# Tuning a minibinder against a tautomerase

The target is a tautomerase, an enzyme that shifts a proton and a double bond within its substrate. The site considered here spans several helices and their neighboring loops, where charged side chains mix with hydrophobic ones. The binder is a 79-residue miniprotein with three helices.

Target sequence: MTVITVNTVQGRLSPDQRRTLAETLTDAVLVPEVGRFSPAARAGFQVHFDERASDMAAIGGRLLADGEQPADAMVIDVMVMDGDWRREVRAEVIERVLAAMAAACGLPEPSPTWWVTFRVVDEGSWGSGRGVLSVLSLLDSGVFTEEKATAIRRAVGA

Starting binder sequence: SSADDEGLRERISLLRNLNDQLQRQGEELLDAADPEERAAIIEEAERNDKEFDRVMNEVLERYFGPSSPARAAVQRALR

The two are predicted to dock like this:
Amino acid sequence: MTVITVNTVQGRLSPDQRRTLAETLTDAVLVPEVGRFSPAARAGFQVHFDERASDMAAIGGRLLADGEQPADAMVIDVMVMDGDWRREVRAEVIERVLAAMAAACGLPEPSPTWWVTFRVVDEGSWGSGRGVLSVLSLLDSGVFTEEKATAIRRAVGA
Amino acid sequence: SSADDEGLRERISLLRNLNDQLQRQGEELLDAADPEERAAIIEEAERNDKEFDRVMNEVLERYFGPSSPARAAVQRALR
């Protein structure tokens, strides 16, 4: 289960760019997480586009509205259920998220003012309408490669 | 029987091949920027994923019965 929140200035992303990013950001987290393509696992992903006016965001202590050429500031927050989120896995996801953003924006590389934050929600702290979810229970679903399933059991303390 | 062993081995080999294809397709999808290219990768990967599920369920029903531990054991055998 994952929630990806893309924080931008209003109008920074077109509707077509958001349609592309809904898919590519999902895959950028999903594929490194589960180890393969899994359409069943996509159902566990939400992508939210949080837009704000340029006078409601600042970088370097200055509102984006106050600059003649304001920085292209974006924050992508990746919130995940507990799992094998070792530093190298998080680094791969961050790289893929930034690459997806750059590709959708038609840029050769991501801007240095695009930041990705990565938040892990401990086992037992993610709920739905069906109750508290468990990544250990999800391992029986078969969406993870066995390498990833083994790594998750080790990381979560199974 | 020997025929049952050969049938299981063939299905495990097919599952391994489908899993390998799905891993490669996941990587291809992350590298594809063109929307038409992405759609083509997804379409083929969805077919492979459905086939993987079909064969996995057949293995569980035909060779192991309706047990949850059997799915995990088969998945470990794909390593």

Every structure and binding effect described here is a prediction, and nothing has been measured. Each mutant is built on the best design so far and compared with it. At first that is the starting binder, which has no reliable modelled position on the target.

## Along the binder's three helices

The first mutant carries D31W in helix 1, and predicted affinity falls. A small acid becomes a bulky aromatic, but neither version can be placed reliably, so contacts cannot explain the loss.

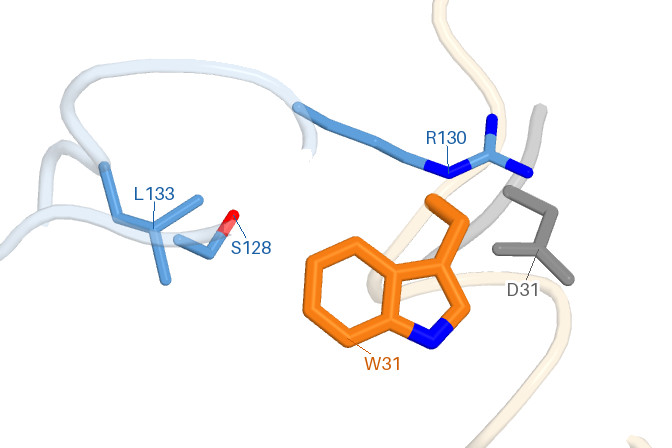
D31W near target S128, R130 and L133, with the old binder overlaid on the new pose, the old side chain in gray, the new in orange and target residues in blue. Dashes in these pictures mark polar contacts in a single prediction; some don't hold up in repeat predictions, and the text doesn't count them.

Pairing L30H in helix 1 with R71L in helix 3 also lowers predicted affinity. The binder's placement is still uncertain, and neither mutation can be blamed alone. The starting design stays.

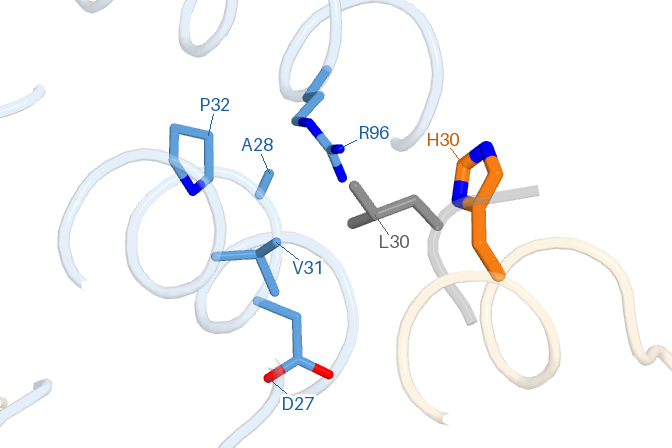
L30H beside target D27, V31, P32 and R96.

With D49E in helix 2, predicted affinity rises. The binder now has a well-defined pose, in which E49 lies against target S38, P39 and A40 and hydrogen-bonds to S38 and the backbone of A40. Glutamate has aspartate's charge with one more methylene, so the extra reach probably brings its carboxylate to these partners. D49E is carried forward.

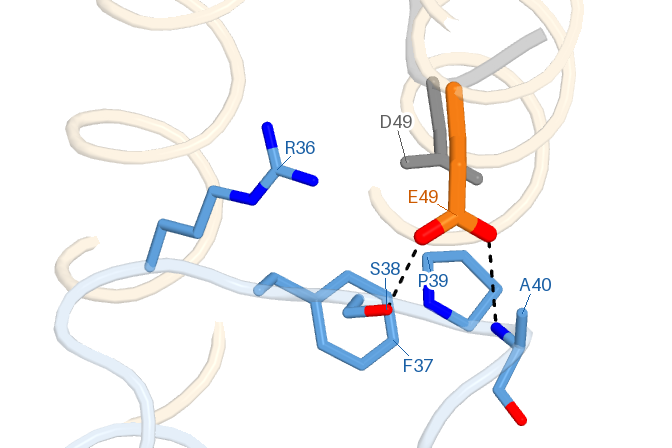
D49E with the target stretch from R36 to A40.

## Around target R36

F52W, also in helix 2, leaves predicted affinity about the same. F52 only grazes target R36, and tryptophan finds no lasting contact. Elsewhere, binder R76 gains a salt bridge to target D140, while binder N19 loses its hydrogen bond to target R36 and binder L30 loses contact with target P32. These changes may cancel, and F52 stays.

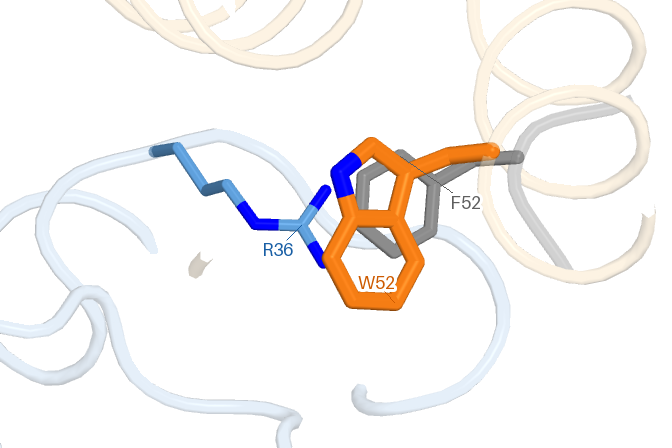
F52W next to target R36.

Next comes N19Q in helix 1, and the modelled interaction gets stronger. Asparagine's hydrogen bond to target R36 gives way to glancing contacts with target R36, F144 and T145, while binder E49 gains a salt bridge to R36. The benefit may therefore be indirect, with the longer amide letting the arginine pair with E49. The mutation is kept.

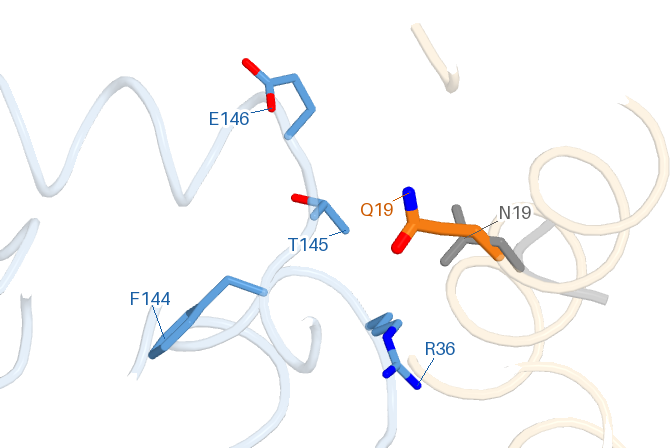
N19Q among target R36, F144, T145 and E146.

## The target surface from D140 to E146

A72S and Q75L arrive together in helix 3, and predicted affinity increases. Where alanine only brushes target R153, serine's hydroxyl hydrogen-bonds to target D140. Leucine rests on target G142 as glutamine does, and binder R71 loses its packing against target S141. The new hydrogen bond is a plausible contributor, though neither mutation is tested alone. Both are kept.

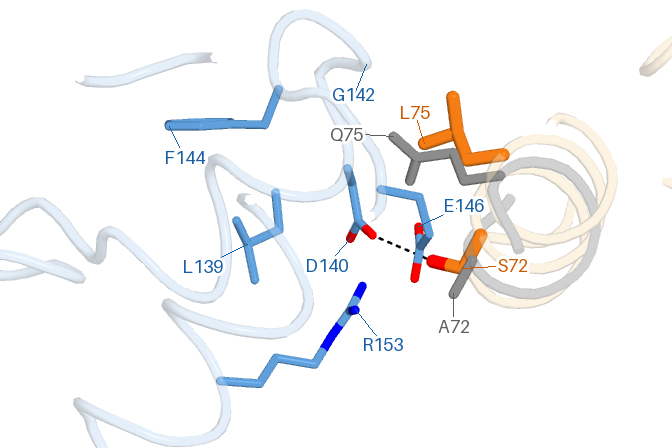
A72S and Q75L with target D140, G142, E146 and R153.

Combining Q23K in helix 1 with L78I in helix 3 gives higher predicted affinity. Lysine lies against target R36 and T145 just as glutamine does, and position 78 has no steady contact either way. Binder R71 shifts its packing from target D140 to S141, binder S72 loses its hydrogen bond, and binder R76 is no longer close to target R153. Less repulsion between those last two arginines might help, but the cause is unclear. This becomes the best design so far.

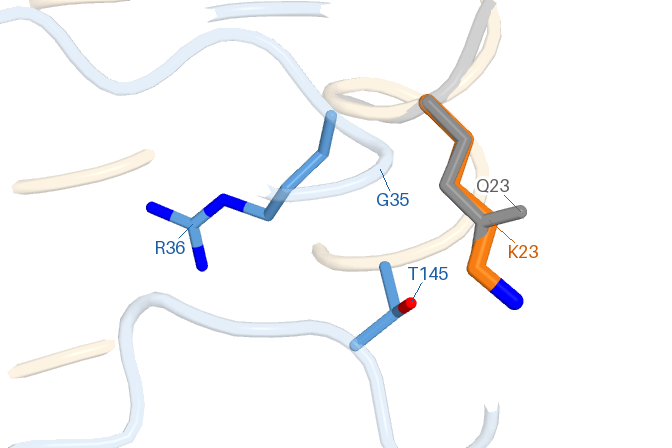
Q23K beside target G35, R36 and T145.

With D31N and R76E, predicted affinity holds roughly steady. Binder position 31 trades a salt bridge with target R96 for a hydrogen bond, and position 76 still touches target E146, now acid against acid. Binder E27 picks up a salt bridge to R96 but also nears the like-charged target E92, and binder R71 regains packing on target D140. Gains and losses may balance, and neither mutation is adopted.

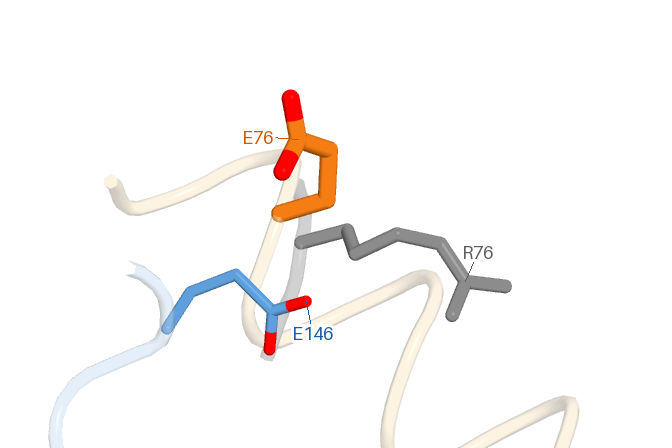
R76E next to target E146.

## Binder helices 1 and 2

L8F makes no real difference to predicted affinity. Neither side chain at this early helix 1 position keeps contact with the target, so the ring presumably has nothing to add. L8 stays.

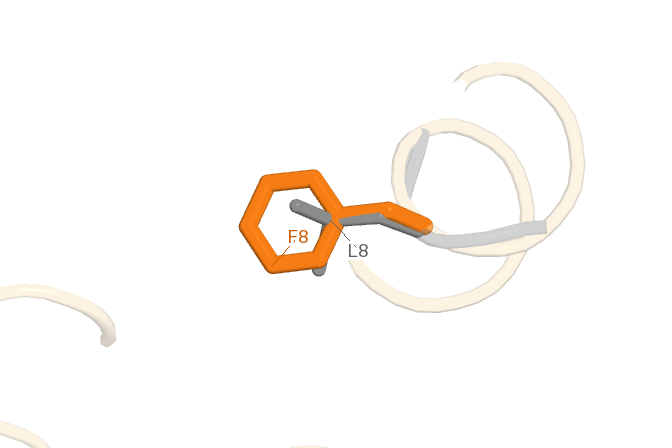
L8F, with no target residue near enough to draw.

Farther along helix 1 comes G26Q, and predicted affinity falls sharply. Glycine lightly touches target V31 and F37, whereas the mutant can no longer be placed reliably. The likely reason is space: with no side chain, glycine lets the helix approach a hydrophobic surface that glutamine would crowd.

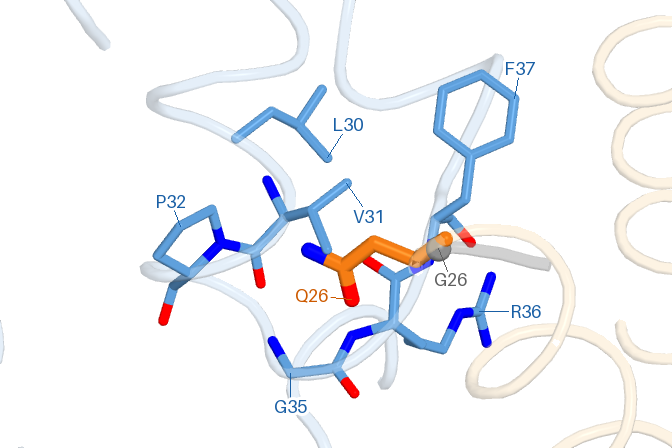
G26Q overlaid on the earlier pose, near target V31, P32, R36 and F37.

The helix 2 pair R38E and E46F makes the modelled interaction much weaker. Binder R38 normally lies on target T24 and forms a salt bridge with target D27, despite the nearby positive charge of target R42, while binder E46 rests on target P39. The mutant has no dependable pose. Putting an acid beside D27 could explain this, though the bulky phenylalanine may contribute.

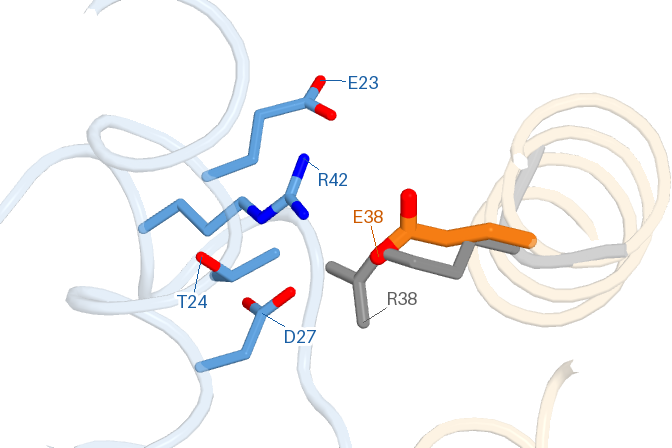
R38E overlaid on the earlier pose, near target E23, T24, D27 and R42.

Back in helix 1, L22F gives far lower predicted affinity. Both residues press against target R36 and make a backbone hydrogen bond with target F37. However, binder E49 loses its salt bridge to R36 and its packing on target S38. Helix 3 contacts shift too, with new ones to target D140 and binder R76 again near target R153. The larger ring may disturb the arrangement around R36 even though its own contacts survive.

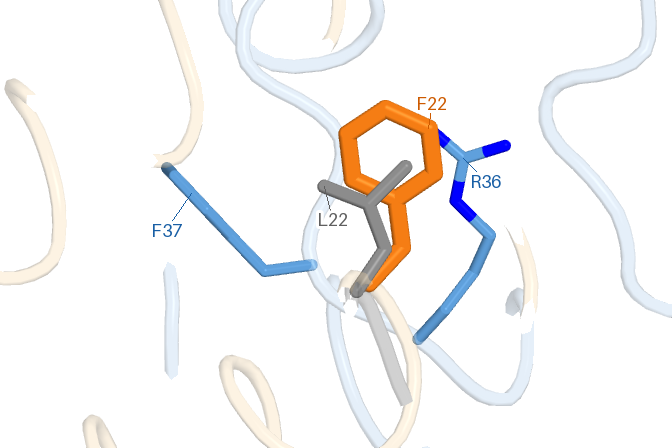
L22F beside target R36 and F37.

When R38M is tried alone, predicted affinity decreases steeply. Methionine keeps a long side chain but cannot form the salt bridge to target D27, and the binder's placement becomes uncertain. Both mutants that replace R38 fare badly, which suggests that its positive charge matters more than any repulsion from target R42. None of these mutants displaces the best design so far.

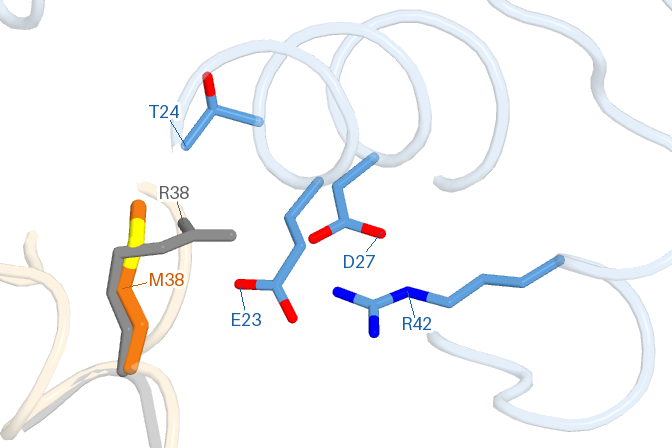
R38M overlaid on the earlier pose, with target E23, T24, D27 and R42.

## The binder's outer surface and the target's loops

A3L and R54A together leave predicted affinity essentially unchanged. These positions, in helices 1 and 2, make no lasting target contact before or after, and the pair is set aside.

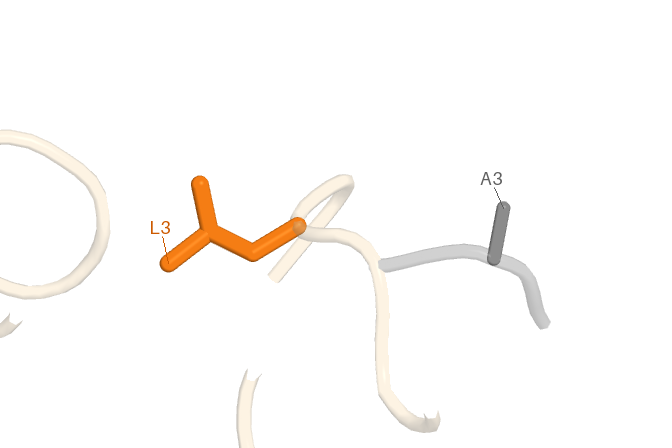
A3L with the old binder overlaid on the new pose and no target residue near enough to draw.

With Q19E, the modelled interaction gets weaker. In the best design so far, Q19 now hydrogen-bonds to target R36. Glutamate instead lies against target T145, and binder R71 loses its packing on target S141. An acid might seem a natural partner for R36, but that arginine already pairs with binder E49, so a neutral amide may fit better. Q19 stays.

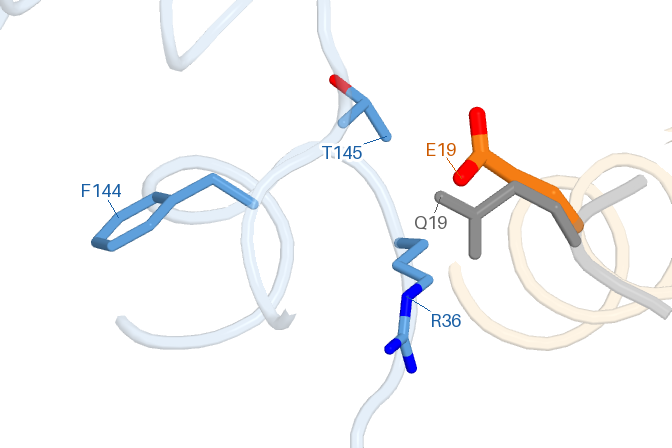
Q19E among target R36, F144 and T145.

P66G in a binder loop, combined with R71K in helix 3, has little effect on predicted affinity. Position 66 has no steady target contact in either form. R71 hydrogen-bonds to the backbone of target D140 and S141 and rests on S141 and G142, while lysine keeps only the bond to D140. The extra contacts appear dispensable, at least alongside P66G. Neither mutation is kept.

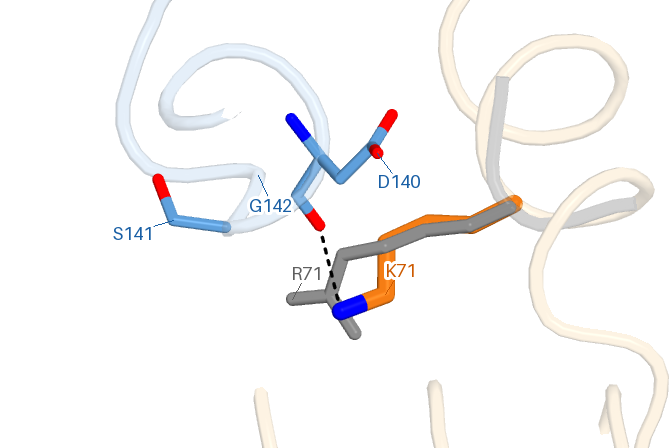
R71K beside target D140, S141 and G142.

## What this target wants from a binder

The best design overall carries N19Q, Q23K, D49E, A72S, Q75L and L78I. Its predicted affinity is far higher than that of the starting binder, and its interface is modelled with confidence.

Final binder sequence: SSADDEGLRERISLLRNLQDQLKRQGEELLDAADPEERAAIIEEAERNEKEFDRVMNEVLERYFGPSSPARSAVLRAIR

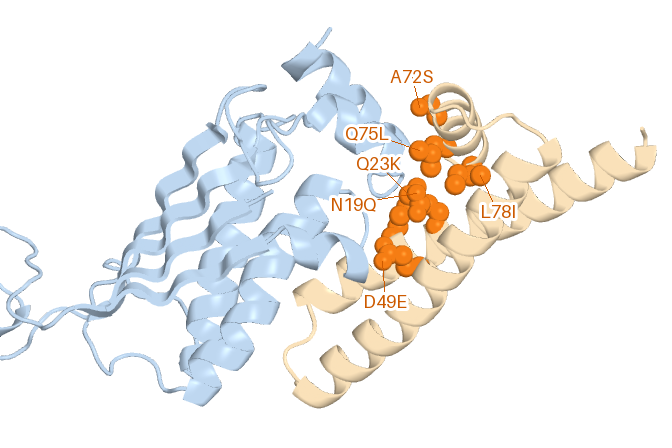
The final complex, with the target in pale blue, the binder in pale orange and side chains that differ from the start as orange spheres.

The predictions favor a binder built around the target stretch from R36 to A40. That means glutamate at binder position 49 to reach R36, S38 and A40, neutral glutamine at 19, leucine at 22 and glycine at 26. They also favor arginine at binder position 38, opposite target D27.

Binder L29, L30, I42 and A45 add hydrophobic packing over target V31, P32, F37 and P39, though none is tested alone. Helix 3 meets the target from D140 to E146 and seems more tolerant of change. S72 with L75, and K23 with I78, are favored as pairs, with no evidence on their separate effects.

The changes to avoid, according to the predictions, are added bulk at binder positions 22 and 26, an acid at 19 and loss of the positive charge at 38. Mutants that alter only positions away from the target bring no predicted gain.